A tryptophan on one of its helices is the landmark of this site on a DUF2267 domain-containing protein from Streptomyces. Its broad ring lies among serines, threonines and charged residues, and a helical minibinder was modelled against that surface.

The target, possibly a single domain of the full protein: MTVTTVTTTQDRATATTPGAGVDADGWPALIDAVRDAGQYPTRAEAERITRIVLSALGGHVTGEERVDLARALPAEAARVIASQIPATRPLTAAEFVDSVAARIEGATPATARWDVSSVLSVLPPRVGKDLVNRILAELPPGYALLFGLPELTRAA

The starting binder: SIFEKYQIIAAEAKKGGLDIESYEALIEFLEEEAEYVDEDEPEFREFLEYIIDRLKERVEVMKAEQ

Folding the sequences together gives this model.
């Protein structure tokens, strides 16, 4: 018996290790996390969704936060983000979801909201909540929910 | 609000490592939530149905592995 088995496998922040060996960076682990979060049937689908959402995110993170994000993510994720041209203005959270839906065959804004959150919500434990909060501070309201975080400043 | 419901539902559905019975309970919960979604909230119903479909697929895979 365990106390309501808090299946908490909380890890202290582990050292960010440079990739070693073939495909030893965290990209496969990131894809596995997205596959689990989104309940995707295959790694290939999870990877495609991850690339689309990270591409879209790359148009919305600038400045020091962009550098810090790239350092905290696997190299392939950092490359996807870095390849984007920053948007002239940040999209609202709803517009962001719409832009992702347009890139997924058969998606609607409703289903794309799941896909967006399945990728973005795996980021805070991997890059740290403090960095995500800094990113959120530069975005319109509504993005916190996409990252799986409470909307602290929402008026209800 | 609808966005708070999105967050709550997403968090519950994204729990990994559950057993089949726990996933089936989550599916049942979501099906009940979908039944009570207001007709002027069709996007939320669609969101719930998408999650339900994905969880059912997961359960089918898990059952095939038993």
């Amino acid at each position: 018996m365990t106390v309501t088995t808090v299946t908490t496998t909380q890890d202290r922040a582990t050292a960010t290790t440079p990739g070693a060996g073939v495909d030893a960076d965290g990209w496969p682990a990131l894809i596995d996390a997205v596959r689990d979060a989104g309940q995707y049937p295959t790694r290939a689908e999870a990877e495609r969704i991850t690339r689309i959402v990270l591409s879209a995110l790359g148009g919305h993170v600038t400045g020091e936060e962009r550098v810090d994000l790239a350092r905290a993510l696997p190299a392939e994720a950092a490359r996807v983000i870095a390849s984007q041209i920053p948007a002239t203005r940040p999209l609202t959270a709803a517009e962001f979801v719409d832009s992702v839906a347009a890139r997924i065959e058969g998606a609607t804004p409703a289903t794309a909201r799941w896909d967006v959150s399945s990728v973005l919500s795996v980021l805070p434990p991997r890059v740290g909540k403090d960095l995500v909060n800094r990113i959120l501070a530069e975005l319109p309201p509504g993005y916190a929910l996409l990252f799986g975080l409470p909307e602290l400043t929402r008026a209800a | 609000s609808i966005f708070e419901k999105y967050q709550i539902i997403a968090a519950e559905a994204k729990k990994g490592g559950l057993d089949i019975e726990s996933y089936e309970a989550l599916i049942e919960f979501l099906e009940e939530e979908a039944e009570y979604v207001d007709e002027d909230e069709p996007e939320f119903r669609e969101f719930l149905e998408y999650i339900i479909d994905r969880l059912k697929e997961r359960v089918e895979v898990m059952k095939a592995e038993q």

Every structure and binding outcome here was predicted by computer, not measured. Changed residues always belong to the binder, and the partners they touch, including that tryptophan, Trp114, belong to the target.

## Trial 1: Positions 6, 13 and 51

Tyr6Leu + Ala13Gly + Ile51Lys replaced a tyrosine resting on Arg113 and two residues lying against Trp114. What this did, basically, was slash predicted binding. No reliable complex emerged. Glycine can loosen a helix and lysine puts charge in a greasy contact, but the three effects could not be separated.

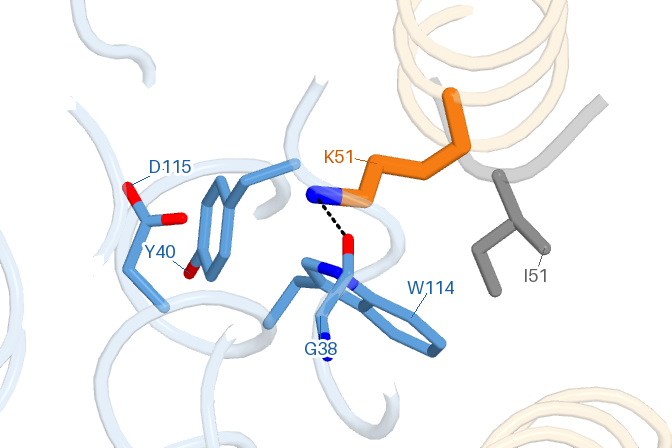
Ile51Lys near the target's Tyr40 and Trp114, with the old side chain gray, the new one orange and target residues blue. The close-ups each come from a single predicted structure, whose polar contacts are dashed; the text follows the consensus of the predictions, so the two can differ.

## Trial 2: Position 54

Arg54Tyr removed an arginine that packed against Gln39 and formed a salt bridge with Glu45. Set against the starting design, its predicted binding was far inferior. The model could not place the binder with confidence, perhaps because the large, stiff ring fitted poorly here.

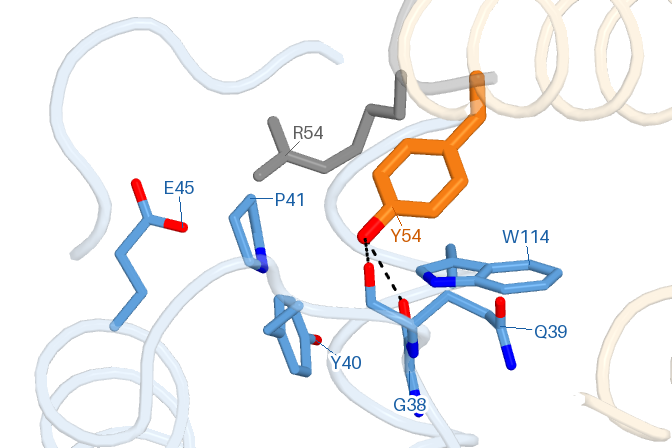
Arg54Tyr with the target's Gln39, Tyr40 and Glu45.

## Trial 3: Positions 3, 7 and 55

Phe3Glu + Gln7Tyr + Leu55Ile changed residues touching Arg113 and Leu145, Leu145 alone, and Gln39, respectively. Against the start, the trio likely won on binding, and it was carried forward. Glu3 kept Leu145, Ile55 kept Gln39, and Tyr7 spread across Leu145, Gly148, Leu149 and Pro150. Covering that nonpolar patch is a plausible, though unisolated, source of the gain.

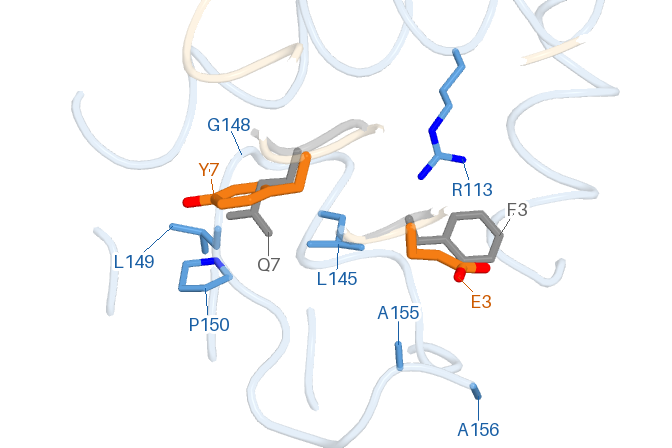
Gln7Tyr and Phe3Glu near the target's Arg113, Leu145, Leu149 and Pro150.

## Trial 4: Positions 23, 50 and 58

Tyr23Arg + Tyr50Arg + Arg58Ile came next. Tyr23 grazed Gln39, Tyr50 lay on Thr111 and Trp114 and hydrogen-bonded to Asp115, and Arg58 engaged Asp36 and Gln39. The predicted binding call was a heavy loss, with no dependable pose. Giving up two well-connected side chains at once may have been too much.

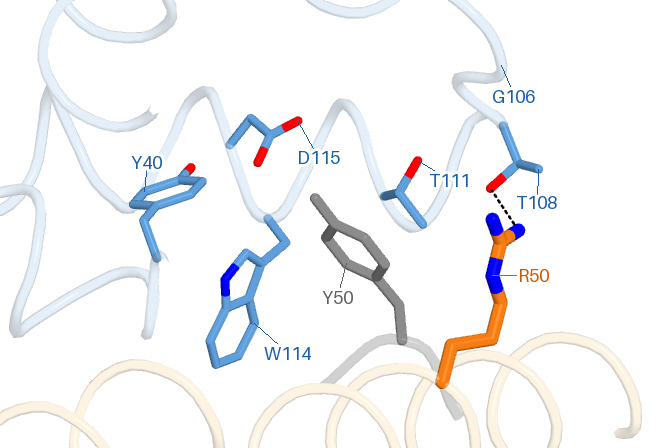
Tyr50Arg with the target's Thr111, Trp114 and Asp115.

## Trial 5: Position 47

Phe47Tyr added a hydroxyl to a ring that now sat against Arg113 and Trp114. Under this change, predicted affinity went up, and the tyrosine stayed. Its partners were the same, so contacts do not explain the gain, although a hydroxyl might suit a partly exposed edge.

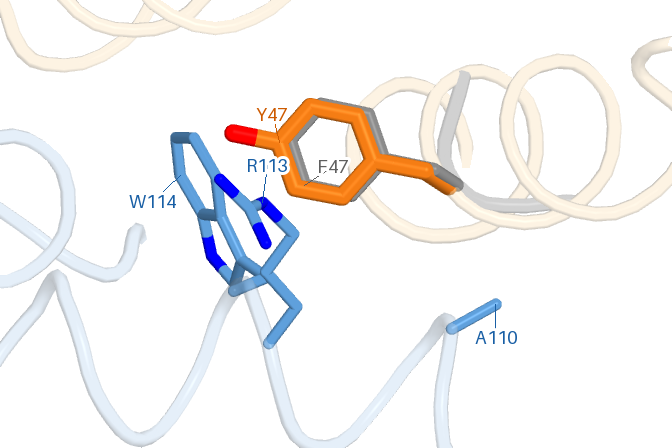
Phe47Tyr beside the target's Ala110, Arg113 and Trp114.

## Trial 6: Position 10

Ala10His enlarged a residue that only brushed Trp114. Basically, it reduced predicted binding. His10 packed on Trp114 and Ser117 and hydrogen-bonded to Ser118, but the binder's Lys14 lost its Trp114 contact and its bond to Ser117. The newcomer seems to have crowded a useful neighbour.

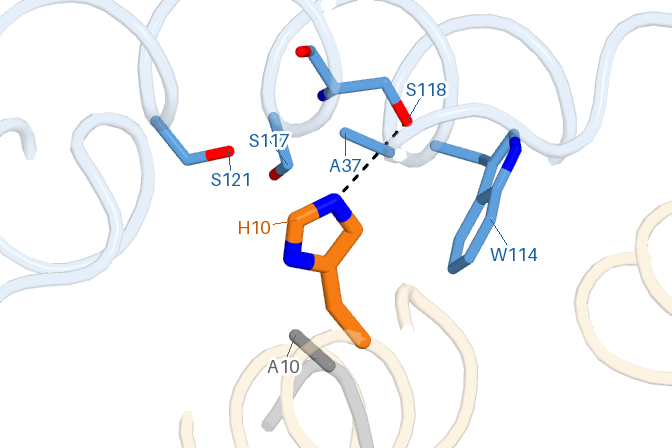
Ala10His with the target's Trp114, Ser117 and Ser118.

## Trial 7: Positions 10 and 13

Ala10His + Ala13Val enlarged two alanines by Trp114, the second also bonded through its backbone to Gln39. Compared with the best design so far, modelled binding proved far inferior. Val13 packed on Gln39 and Trp114, while the binder's Lys14 lost the same contacts as before. With histidine present, valine apparently added to the crowding.

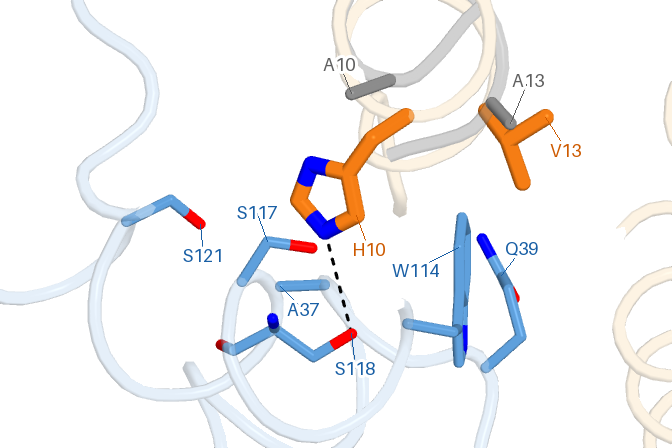
Ala10His and Ala13Val near the target's Gln39, Trp114 and Ser118.

## Trial 8: Positions 6 and 14

Tyr6Gln + Lys14Arg replaced the ring on Arg113 and a lysine that touched Ala37 and Trp114 and bonded to Ser117. The pair likely won on binding and became the best design so far. Gln6 hydrogen-bonded to Arg113. Arg14 kept the lysine's contacts and added bonds to Ser118 and the backbone of Ala37. Arginine's branched tip can serve several oxygens at once, though either change could have supplied the gain.

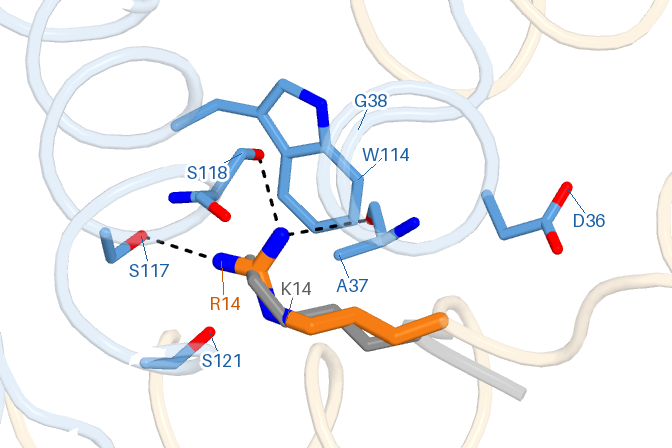
Lys14Arg among the target's Ala37, Trp114, Ser117 and Ser118.

## Trial 9: Positions 3, 4 and 7

Glu3Lys + Glu4Ile + Tyr7Trp altered a glutamate now on Arg113, another skimming Leu145, and the tyrosine over Leu145, Gly148 and Leu149. The computed call was a large loss. Lys3 shifted to Leu145, Ile4 found no lasting partner, and Trp7 hardly reached Gly148. Uncovering the nonpolar patch and bringing positive charge near Arg113 may both have hurt.

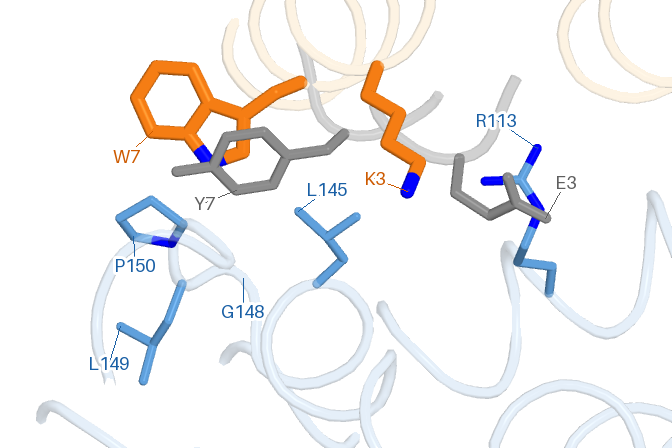
Tyr7Trp and Glu3Lys near the target's Arg113, Leu145 and Gly148.

## Trial 10: Positions 6, 23 and 46

Gln6Asp + Tyr23Gln + Glu46Asn changed the Arg113 bonding partner, a light Gln39 contact, and a glutamate that bonded to Thr108 and touched Ala110. Predicted affinity fell steeply. Asp6 had no consistent contact, Gln23 still grazed Gln39, and Asn46 only skimmed Ala110. The shorter side chains at 6 and 46 probably lacked reach.

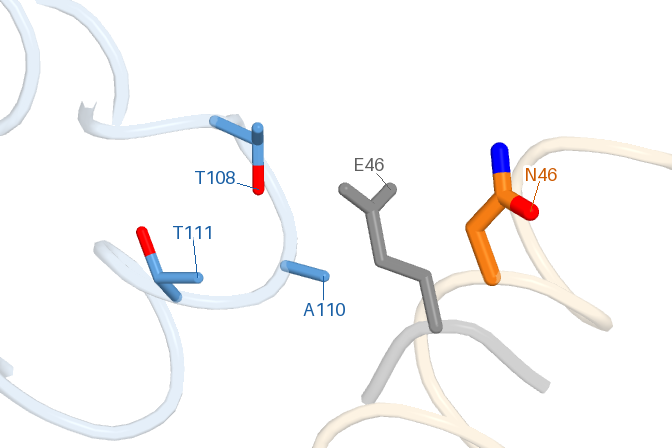
Glu46Asn with the target's Thr108 and Ala110.

## Trial 11: Position 55

Ile55Leu restored the original residue at a contact with Gln39. This essentially left predicted binding as it was, and isoleucine remained. Leucine touched Gln39 too, which suggests that the gain in trial 3 came from position 3, position 7 or both.

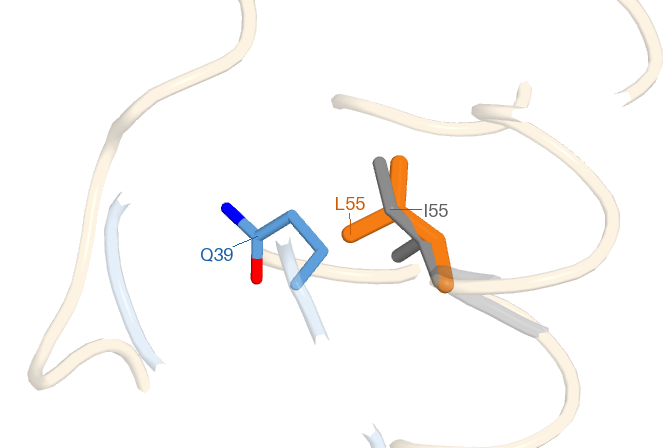
Ile55Leu beside the target's Gln39.

## Trial 12: Positions 15, 51 and 58

Lys15Arg + Ile51Leu + Arg58His changed a lysine whose backbone bonded to Gln39, an isoleucine on Trp114, and an arginine linking Arg35, Asp36, Gln39 and Pro41. Set against the best design so far, predicted binding was much weaker. Leu51 kept Trp114, but Arg15 lost its contact and His58 made only glancing ones. The missing salt bridge and hydrogen bonds at 58 are reasonable suspects, though not the only ones.

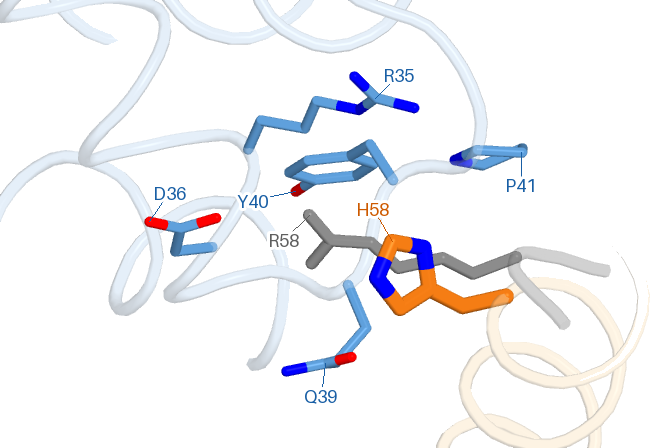
Arg58His with the target's Arg35, Asp36, Gln39 and Pro41.

## Trial 13: Position 15

Lys15Leu changed only that loop lysine, bonded by its backbone to Gln39. It likely lost on binding by a wide margin, yielding no trustworthy complex. A backbone contact does not readily explain this; the loop's shape may depend on the side chain.

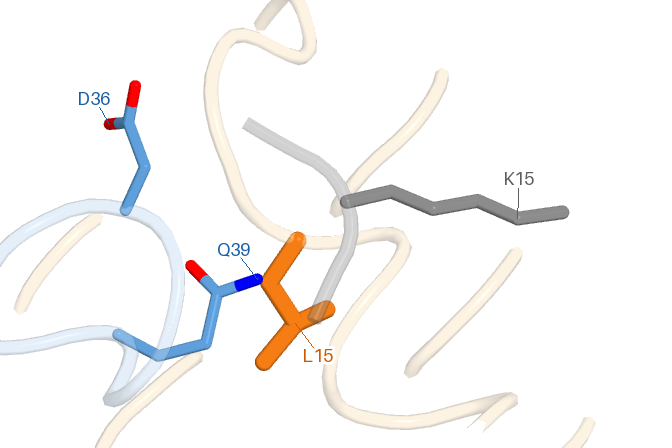
Lys15Leu, laid onto the earlier design's pose, near the target's Asp36 and Gln39.

## Trial 14: Position 54

Arg54His replaced the arginine that rested on Gln39 and Tyr40 and paired with Glu45. The predicted call was no real change, so arginine was retained. His54 kept the packing without the salt bridge. That bridge therefore looks dispensable, and tyrosine's trouble in trial 2 was more likely its shape.

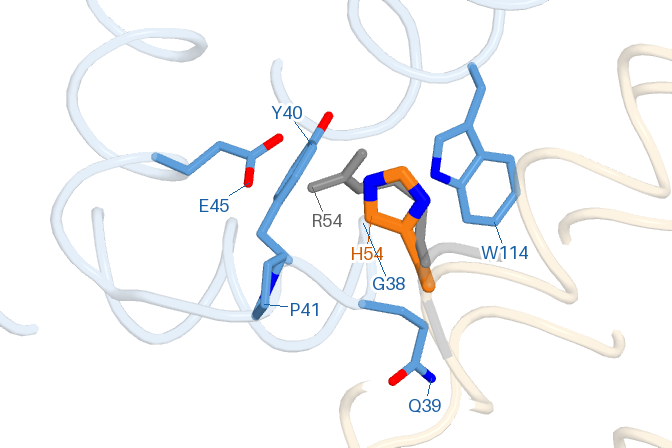
Arg54His with the target's Gln39, Tyr40 and Glu45.

## Trial 15: Position 14

Arg14His swapped out the arginine that lay on Trp114 and bonded to Ala37, Ser117 and Ser118. Under this change, expected affinity dropped sharply, and no convincing pose remained. A short, rigid ring presumably could not follow the path of a flexible chain.

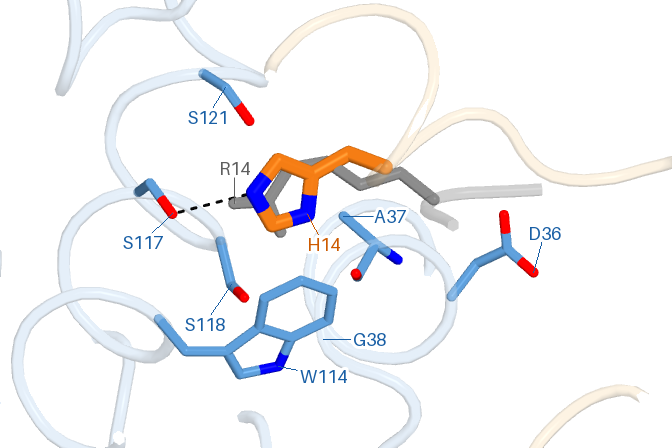
Arg14His among the target's Ala37, Trp114, Ser117 and Ser118.

## Trial 16: Positions 10 and 18

Ala10His + Leu18Arg changed the alanine near Trp114 and a loop leucine with no regular partner. What the pair did was greatly reduce predicted binding. Arg18 formed a salt bridge with Asp36 and His10 bonded to Ser118, but the binder's Arg14 lost its Trp114 packing and its bonds to Ala37 and Ser117. Again, histidine seemed to compete with position 14.

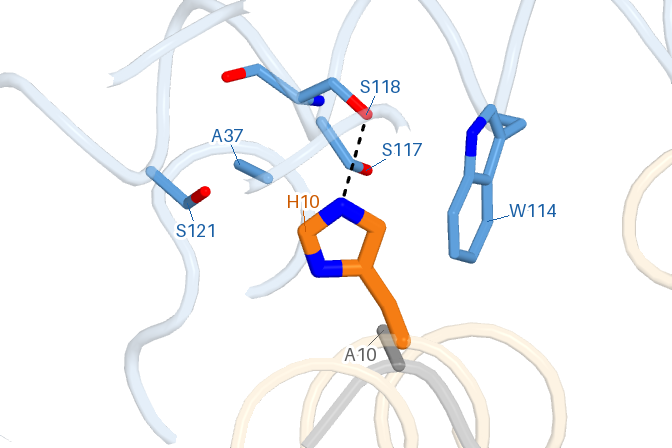
Ala10His near the target's Ala37, Trp114 and Ser118.

## Trial 17: Positions 23, 43 and 54

Tyr23Gly + Glu43Tyr + Arg54Tyr replaced a slight Gln39 contact, a glutamate on Ala110, and the arginine by Gln39, Tyr40 and Glu45. Against the best design so far, computed binding was far inferior, with no credible placement. Tyr54 had done the same alone, so little can be inferred about the other two.

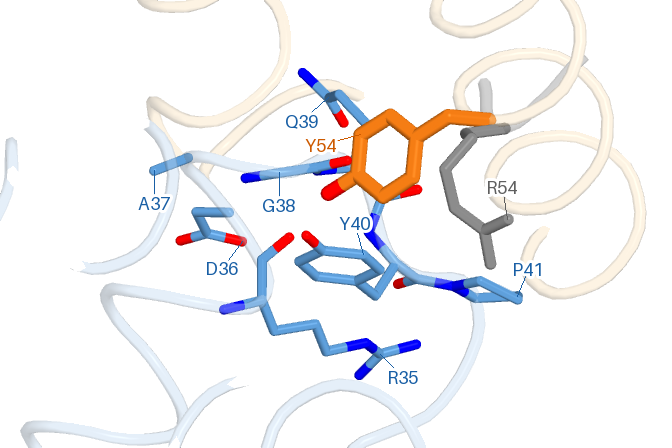
Arg54Tyr, laid onto the earlier design's pose, near the target's Gln39, Tyr40 and Pro41.

## Trial 18: Positions 13, 14 and 51

Ala13Val + Arg14Gln + Ile51Ala changed three residues touching Trp114, including the arginine bonded to both serines. The variant likely tied on binding and was not adopted. All three still touched Trp114, and Gln14 bonded to its backbone and to Ser117. A flexible polar chain seems workable at 14 without a charge, and the smaller Ala51 may have made room for Val13.

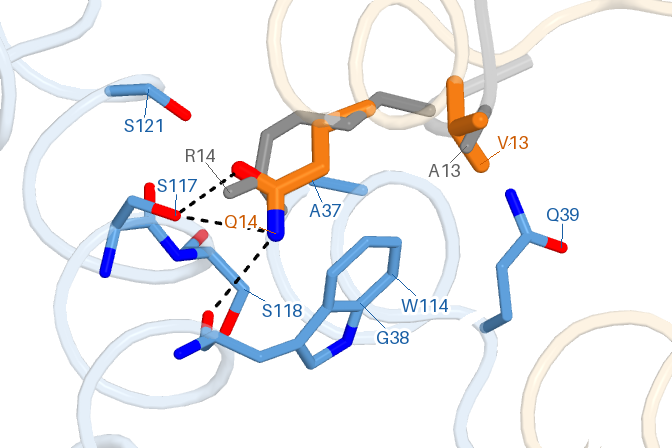
Arg14Gln and Ala13Val near the target's Gln39, Trp114 and Ser117.

## Trial 19: Positions 26, 46 and 47

Leu26Ile + Glu46Ser + Tyr47Leu altered a faint Gln39 contact, the glutamate bonded to Thr108, and the ring on Ala110 and Trp114. The predicted call was a major loss. Ile26 lost touch, Ser46 scarcely reached Thr108, and Leu47 kept both partners. The missing hydrogen bond or the missing ring could be responsible.

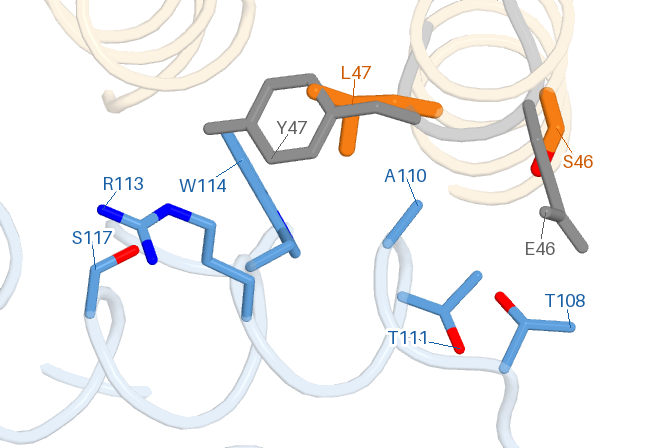
Tyr47Leu and Glu46Ser near the target's Thr108, Ala110 and Trp114.

## What the target wants

The best design came from trial 8 and carried Phe3Glu + Tyr6Gln + Gln7Tyr + Lys14Arg + Phe47Tyr + Leu55Ile. It had a confidently modelled interface and was predicted to bind far better than the start.

Its sequence: SIEEKQYIIAAEARKGGLDIESYEALIEFLEEEAEYVDEDEPEFREYLEYIIDRIKERVEVMKAEQ

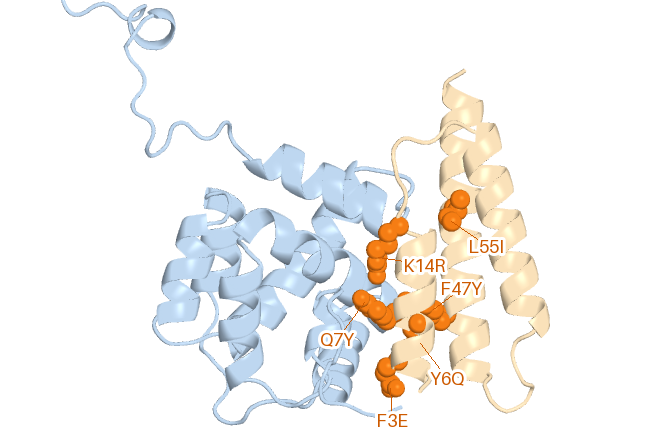
The final complex, with the target pale blue, the binder pale orange and side chains that differ from the start as orange spheres.

The predictions favor surrounding the target's Trp114 with tyrosines at binder positions 47 and 50, modest nonpolar residues at 13 and 51, and a long, flexible hydrogen-bond donor at 14, such as arginine, that reaches Ser117. Alanine at 10 appears to leave that donor room.

Farther out, the favored design had Tyr7 over the target's Leu145 patch, Glu3 and Gln6 by Arg113, Glu46 reaching Thr108, and Arg58 engaging Asp36 and Gln39. These preferences are less certain, having been tested only in combinations. Position 54 accepted arginine or histidine, and 55 accepted leucine or isoleucine.

The predictions argue against histidine at 10 or 14, tyrosine at 54 and leucine in place of Lys15, and more tentatively against shortening the polar side chains at 6, 46 and 58. Around this tryptophan, new contacts tended not to pay when they displaced those of position 14.